Interviewer: The target is a pyridoxamine 5'-phosphate oxidase family protein from Puniceicoccales: MSKLSEEVLTAVEKTIPMGVATADVQGRPNLVYVSLIKAIDSDTLVVGDCAFSKTKANLAENPVMSALVMNPDTKRAFQIKCRAEEVTEGERFESVAAWAQSLWPNVPLRAAYYLHVEEVFAGAERIA

The starting antibody Fv, numbered sequentially along its heavy (H:) and light (L:) chains, is: VH: QVQLQQPGSELVRPGASVKLSCKASGYYLVIEFIHWVKQRPGQGLEWIGNILIGDGKTNYNEKFKRKATLTVDTSSNTAYMELSSLTSEDSAVYFCTVITGFYWGQGTSVTVSS VL: DVVMTQTPLSLPVSLGDQASISCRSSQSISNYNYKNYLHWYLQKPGQSPKLLIYKVSKRESGVPDRFSGSGSGTDFTLKISRVEAEDLGVYFCSQLLNLRLTFGGGTKLEIK

Here is the predicted structure of the unmutated complex.
Amino acid sequence: MSKLSEEVLTAVEKTIPMGVATADVQGRPNLVYVSLIKAIDSDTLVVGDCAFSKTKANLAENPVMSALVMNPDTKRAFQIKCRAEEVTEGERFESVAAWAQSLWPNVPLRAAYYLHVEEVFAGAERIA
Amino acid sequence: QVQLQQPGSELVRPGASVKLSCKASGYYLVIEFIHWVKQRPGQGLEWIGNILIGDGKTNYNEKFKRKATLTVDTSSNTAYMELSSLTSEDSAVYFCTVITGFYWGQGTSVTVSS
Amino acid sequence: DVVMTQTPLSLPVSLGDQASISCRSSQSISNYNYKNYLHWYLQKPGQSPKLLIYKVSKRESGVPDRFSGSGSGTDFTLKISRVEAEDLGVYFCSQLLNLRLTFGGGTKLEIK
Repeated sequence: MSKLSEEVLTAVEKTIPMGVATADVQGRPNLVYVSLIKAIDSDTLVVGDCAFSKTKANLAENPVMSALVMNPDTKRAFQIKCRAEEVTEGERFESVAAWAQSLWPNVPLRAAYYLHVEEVFAGAERIA
Repeated sequence: QVQLQQPGSELVRPGASVKLSCKASGYYLVIEFIHWVKQRPGQGLEWIGNILIGDGKTNYNEKFKRKATLTVDTSSNTAYMELSSLTSEDSAVYFCTVITGFYWGQGTSVTVSS
Repeated sequence: DVVMTQTPLSLPVSLGDQASISCRSSQSISNYNYKNYLHWYLQKPGQSPKLLIYKVSKRESGVPDRFSGSGSGTDFTLKISRVEAEDLGVYFCSQLLNLRLTFGGGTKLEIK
């Protein structure tokens, strides 16, 4: 149920920019850095799409994303595997847009992706 | 969906201070700004300021900058507004609302009375 | 800050009438490449405001389709095609340029 421990949440907070991976339906990977990303509870991250290209195309046909983070205090790395939910209107979009504007006032938001955490790994070990 | 919970009323004396609470519950709260809004009886809505629940970043209406102090307790998802040096002009209903305007608290009626 | 001028202040109607409420901003409230944060609310006595229309023309969930919003630049309009008793109350517009919220002065929709 609660997928992100405090140690993992700290890693998410302190890994900026964060490497995130997507893949098309043939399994061809795409990997990019994102800066507009945040854990919003213990099971969910949100990422803002300001300029996605291949990432957006992959998410449209294969709505999964993996994020790689490191806790600088413990020196442990974590992979966070998520199912992505695209949101482009309504309150949930506008909340992310306002938050994004508070950080980057001159960068318009095209979509919000709510990342629902499914699995967390520390190396080969599944920890959630 | 977000719910905002406010106490119903506060009776305070002139010159005192009062600290109003707005407890947020629901999903996705760390990216929410909470606005505080004043409404005197029979009058319109007046923005006081806002605060980001996640880190306490604030924006104030200049009219209220020396009247109101906004804080947040991130662990309880509770925003606070302290009103200082109370006068009869401060008697009003005070609402909290999310930055998008989709969810509003029920308001706290503050009465400043000798 | 952006001043919102709302007219009329009082709008007496008969049930079934069309009602139209205007908001004018003191400057453009557009933000780069996306829509104005111009919202419309209804407030009934003793209650908090309830969102009807967001970003000029988008209807909030559960709001009847007799409510519509339009406008651009500095001029914005809320229309109610056929007023019902549940629509009576005070209507406000708001804007949120640069994360700073301001409201129109309100329009009381009431029975003649």

Designer: However plausible they seem, these structures and binding effects are computed predictions, not measurements.

Interviewer: Does the H:Y28L/H:F33S/L:K55R variant hold the target more tightly?

Designer: Seemingly not; its predicted grip loosens. In the parent sequence, H:Y28 rests against target I40, T44 and Y114, H:F33 touches target S102, and L:K55 forms a salt bridge with target E94. The variant cannot be placed reliably, and no single swap can be blamed.

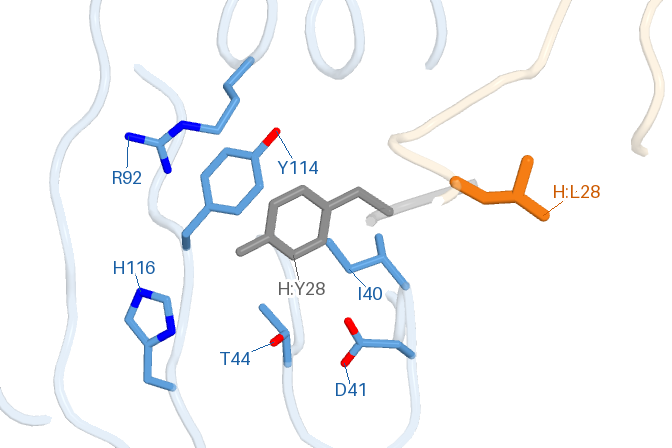
H:Y28L near I40, T44 and Y114, with the old side chain gray, the new one orange and target residues, always unprefixed, blue. Dashes in these pictures mark polar contacts in a single prediction; the text follows the consensus of the predictions, so the two can differ.

Interviewer: Is H:Y28R/H:F33Y/L:Y37D likely to strengthen binding?

Designer: No, it is predicted to weaken it, and the new contacts are uncertain. L:Y37 hydrogen-bonds to target E94, which an aspartate might repel, but either heavy-chain swap could also contribute.

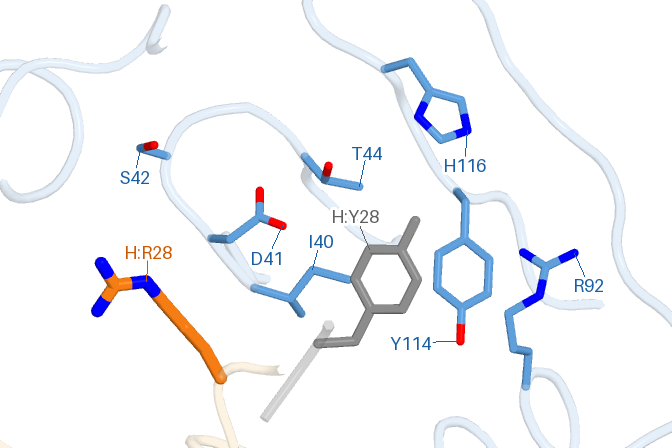
H:Y28R, laid onto the parent's pose, near target I40, D41, R92 and Y114.

Interviewer: Is it true that H:Y28V/L:Y37R/L:L99F would leave binding unaffected?

Designer: No, modelled binding drops, with no dependable pose. Both tyrosines give up their rings, while L:L99, which lies against target A98, Q101 and S102, grows bulkier. These effects cannot be separated.

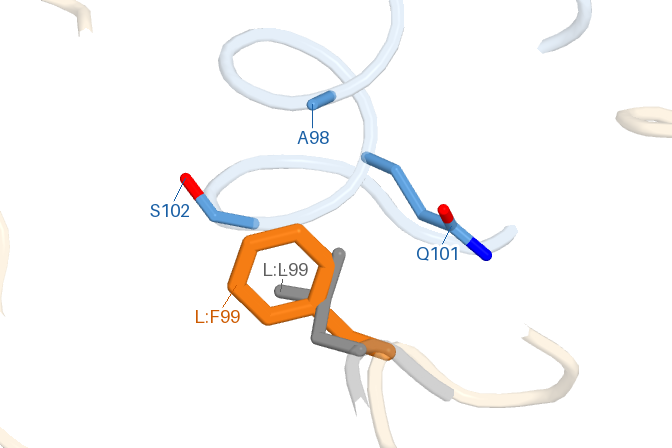
L:L99F beside target A98, Q101 and S102.

Interviewer: Rate H:F33V alone as positive, negative or null for predicted affinity.

Designer: Negative, most likely. The phenylalanine reaches S102 on the target helix. The shorter, branched valine may fail to span that gap, though its placement is unclear.

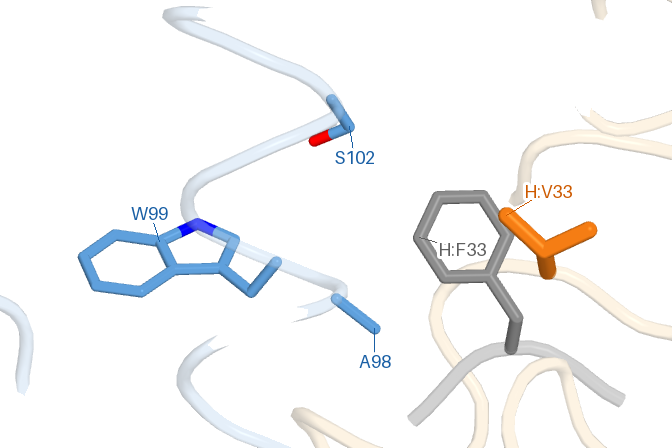
H:F33V beside target A98, W99 and S102.

Interviewer: Weaker or stronger: the binder with H:Y28F?

Designer: Weaker, by prediction, and without a trustworthy pose. Only the hydroxyl is removed, so a ring alone appears insufficient. The tyrosine's packing against target I40, T44 and Y114 does not explain why.

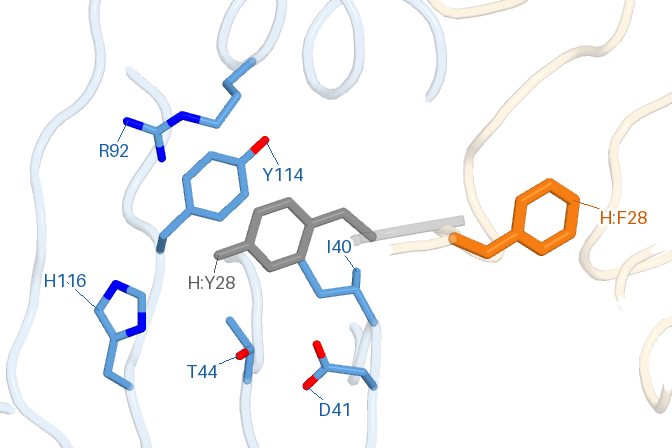
H:Y28F, laid onto the parent's pose, near target I40, D41, T44 and Y114.

Interviewer: Gain, loss or no change from H:V30A/L:Y34G/L:L101F?

Designer: A predicted gain, and this becomes the parent sequence. H:A30 keeps the valine's contact with target I40 but leaves K38. L:Y34 only grazes target A97, Q101 and L109, and its replacement makes no lasting contact, nor does either residue at L:101. H:K57 also loses its hydrogen bond to the target's S102 backbone, so the contacts leave the gain unexplained.

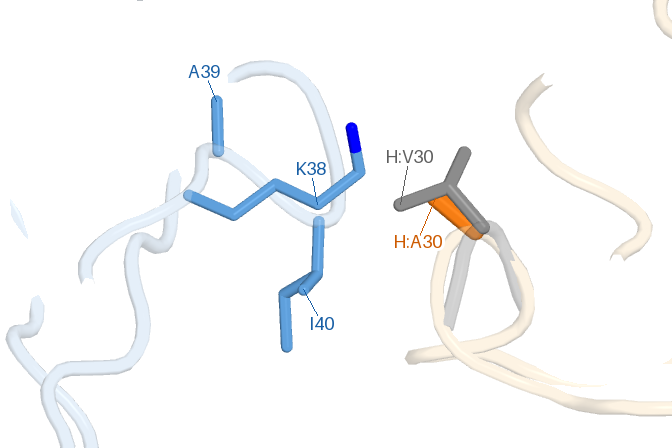
H:V30A beside target K38, A39 and I40.

Interviewer: Does the H:A30T/H:E32D/H:F102Y variant hold on more tightly?

Designer: Seemingly not; its computed grip loosens greatly, and no convincing pose emerges. In the parent, H:A30 touches target I40, H:E32 hydrogen-bonds to S95, and H:F102 lies against E91 and E94. Aspartate may fall short of the serine, or the larger side chains may crowd their neighbours.

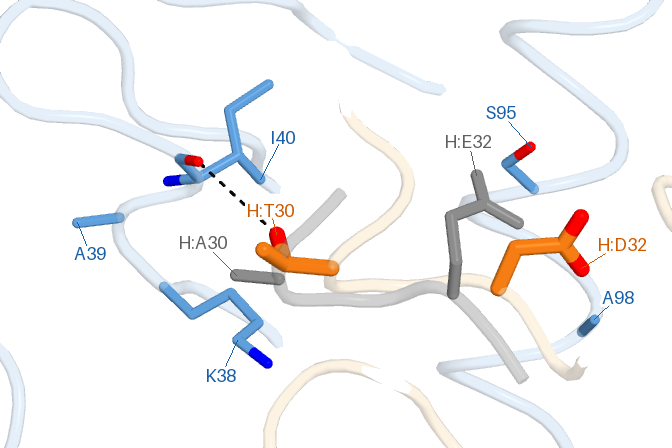
H:A30T/H:E32D near target K38, I40, S95 and A98.

Interviewer: Is H:Y103G/L:I29V likely to strengthen binding?

Designer: Yes, the prediction is stronger binding, and both swaps are kept. Glycine gives up the tyrosine's hydrogen bond and packing with target E91, while L:29 stays out of steady contact. Meanwhile H:I99 settles against target E94 and S95, and L:Y37 moves its hydrogen bond from E94 to Q101. Removing the ring may let the heavy-chain loop fit the helix better, although neither swap is isolated.

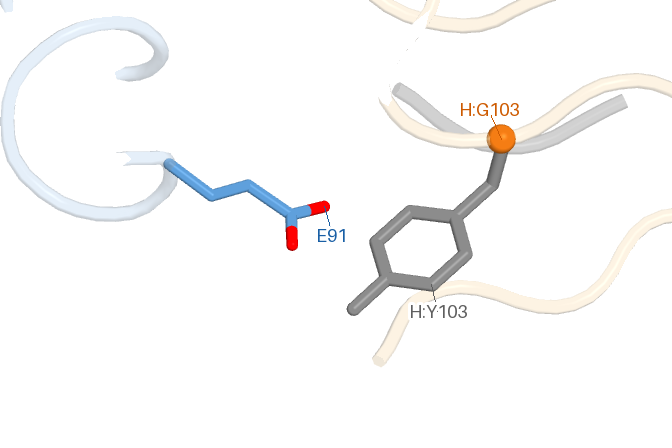
H:Y103G beside target E91.

Interviewer: Is it true that L:Y54R would leave binding unaffected?

Designer: No, predicted binding drops sharply. This framework tyrosine hydrogen-bonds to the target's G90 backbone and leans on E94. Arginine instead forms a salt bridge with E91, while H:I99 leaves S95, H:F102 leaves E94 and L:N33 leaves P108. Complementary charge apparently cannot make up for the lost fit.

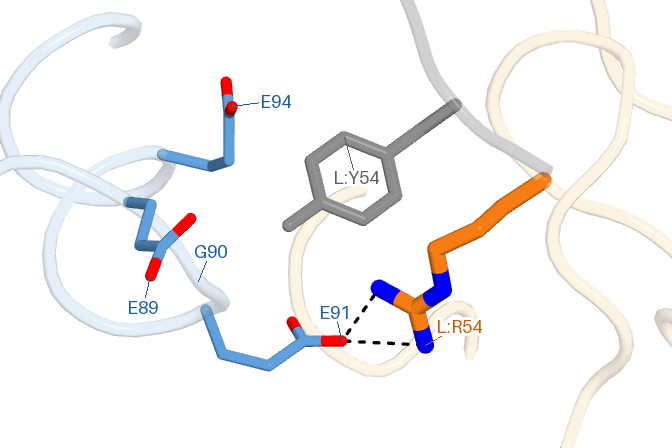
L:Y54R near target E89, G90, E91 and E94.

Interviewer: Rate H:F102L as positive, negative or null for predicted affinity.

Designer: Strongly negative, most likely. The phenylalanine covers target E91 and E94, whereas leucine makes no stable contact, and H:I99 also lets go of E94 and S95. A broad, flat ring probably suits the carbon portions of these glutamates better than a smaller hydrophobic group.

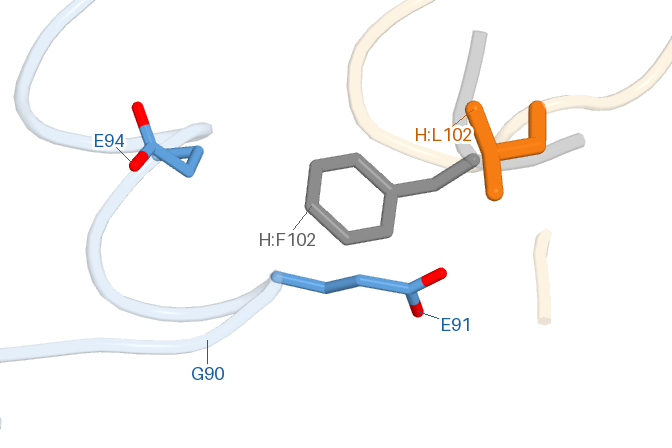
H:F102L near target G90, E91 and E94.

Interviewer: Weaker or stronger with L:K55L?

Designer: Weaker, as modelled. Lysine lies along target E94 and pairs with its charge, while neutral leucine scarcely reaches it. Other contacts rearrange, including the loss of L:Y54's hydrogen bond to G90, but the missing salt bridge is the simplest explanation.

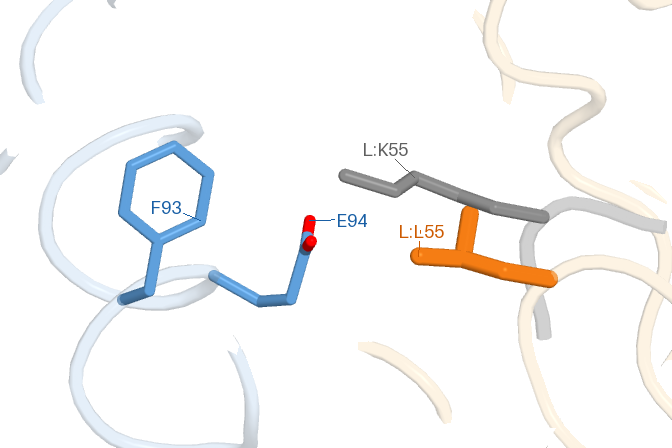
L:K55L beside target F93 and E94.

Interviewer: Gain, loss or no change from L:E60L?

Designer: A computed gain, so it joins the parent sequence. Neither side chain steadily touches the target, so direct contacts offer no explanation. In an earlier parent, L:E60 sits near target E91, and removing its charge may ease longer-range repulsion from that acidic patch.

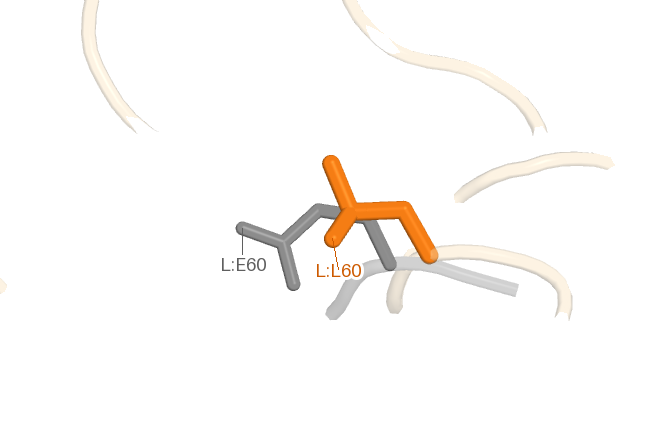
L:E60L, with no target residue close enough to be drawn.

Interviewer: Does the L:Y32L/L:Y37L/L:N98S variant hold on more tightly?

Designer: Seemingly not; its modelled grip loosens. L:L32 still touches target N106 and P108 but lacks the backbone hydrogen bond to N106. L:L37 loses the tyrosine's bond to Q101. L:N98 touches P105 and hydrogen-bonds to Q101 and N106, whereas serine merely brushes Q101. The thinner polar network is a plausible cause.

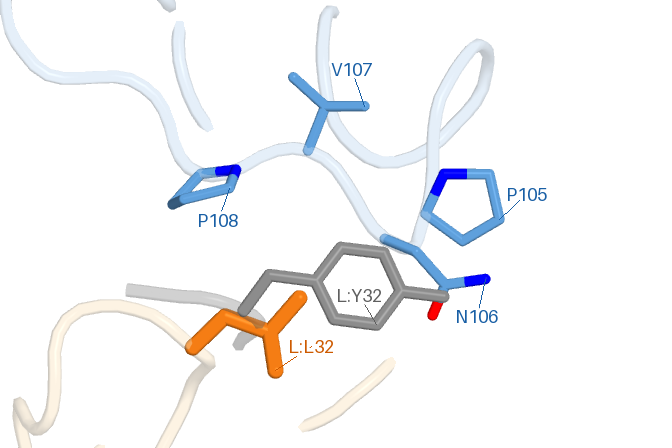
L:Y32L beside target P105, N106, V107 and P108.

Interviewer: Is H:I99T/H:T100V/L:S30V likely to strengthen binding?

Designer: Yes, that is the prediction, and all three carry forward. H:T99 keeps the isoleucine's contact with target E94 but leaves E91. H:100 has no steady contact either way, and L:30 loses a faint touch on N106. Elsewhere, L:Y32 gains a hydrogen bond to N106 and L:Y37 returns from Q101 to E94. That rearrangement may help, but no individual swap earns the credit.

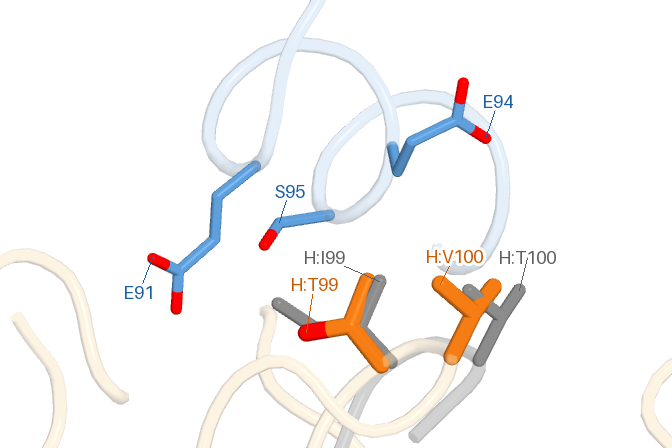
H:I99T/H:T100V near target E91, E94 and S95.

Interviewer: Is it true that L:Y32L alone would leave binding unaffected?

Designer: Yes, predicted binding is essentially unaffected, and the parent keeps its tyrosine. Leucine loses the hydrogen bond to target N106 but rests against both N106 and P108, which may compensate. This points to L:Y37L or L:N98S in the earlier three-swap step, although the parent now differs.

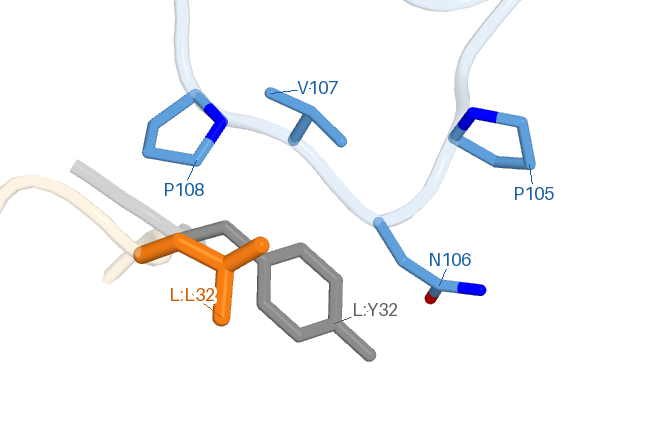
L:Y32L near target P105, N106 and P108.

Interviewer: Rate H:L52T/H:V98Y/H:F102R as positive, negative or null for predicted affinity.

Designer: Strongly negative, most likely, with no reliable placement. H:L52 only skims target W99 and S102, as H:V98 does E91. Losing the H:F102 ring from E91 and E94 is a likely contributor, given H:F102L, but the other swaps may matter too.

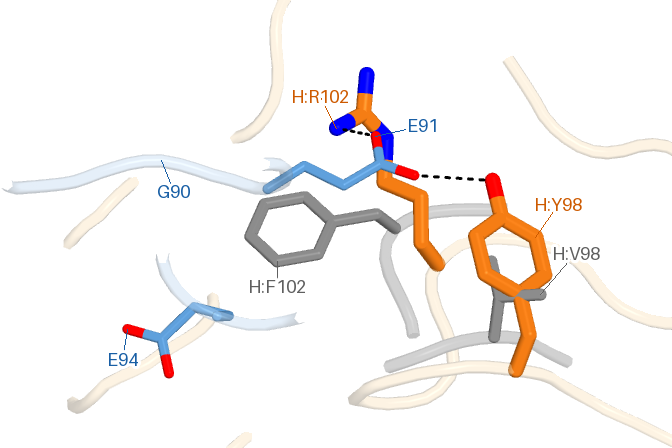
H:V98Y/H:F102R near target G90, E91 and E94.

Interviewer: Weaker or stronger with H:Y28W/H:F102N/L:L99H?

Designer: Much weaker, by prediction. H:Y28 nestles among target I40, D41, T44, R92 and Y114, whereas tryptophan just grazes I40. H:N102 loses the ring's hold on E91 and E94. L:H99 retains the leucine's contacts with A98 and S102 and adds Q101, so the heavy-chain swaps look the likelier causes.

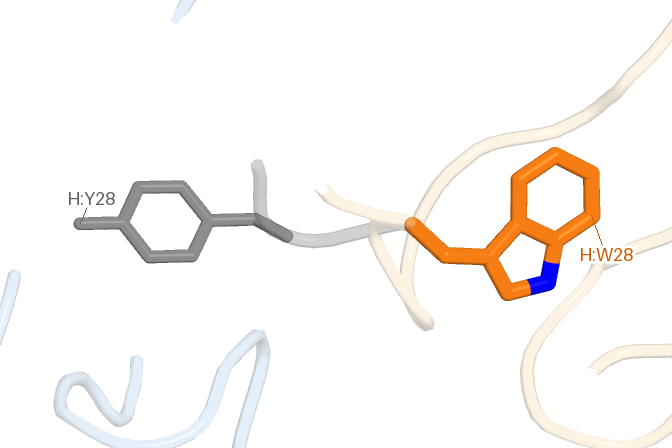
H:Y28W, with the parent laid onto the new pose and no target residue close enough to be drawn.

Interviewer: Which design is best overall?

Designer: The one carrying H:V30A/H:I99T/H:T100V/H:Y103G and L:I29V/L:S30V/L:Y34G/L:E60L. It is predicted to bind far better than the start, with a confidently modelled interface: VH: QVQLQQPGSELVRPGASVKLSCKASGYYLAIEFIHWVKQRPGQGLEWIGNILIGDGKTNYNEKFKRKATLTVDTSSNTAYMELSSLTSEDSAVYFCTVTVGFGWGQGTSVTVSS VL: DVVMTQTPLSLPVSLGDQASISCRSSQSVVNYNGKNYLHWYLQKPGQSPKLLIYKVSKRLSGVPDRFSGSGSGTDFTLKISRVEAEDLGVYFCSQLLNLRFTFGGGTKLEIK

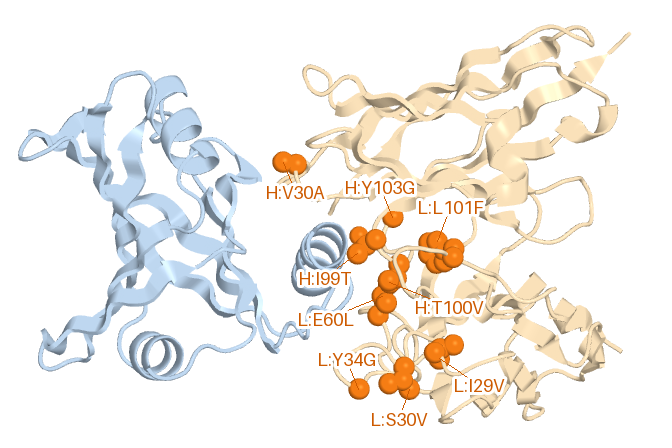
The final complex, with the target pale blue, the binder pale orange and side chains that differ from the start as orange spheres.

Interviewer: What does this target want from a binder?

Designer: The predictions favor aromatic side chains and well-placed lysines around its acidic stretch from E89 to E94. That means phenylalanine at H:102 against E91 and E94, tyrosine at L:54 bonding to the G90 backbone, and lysine at L:55 paired with E94. L:K58 pairs with E89, though it is never varied.

They also favor tyrosine at H:28 against I40 and Y114, and phenylalanine at H:33 against A98 and S102, with the untested H:I31 spanning the target's strand and helix. Hydrogen bonds from L:Y37 and L:N98 look worth keeping, on evidence from combined swaps, while L:32 accepts tyrosine or leucine.

Predicted gains come with changes around these anchors: leucine in place of glutamate at L:60 and, within groups of swaps, smaller residues at H:30, H:99 and H:103. The predictions argue against shrinking the anchoring rings, removing the H:Y28 hydroxyl, neutralizing L:K55, or trading a well-fitted aromatic for arginine simply because the target surface is acidic.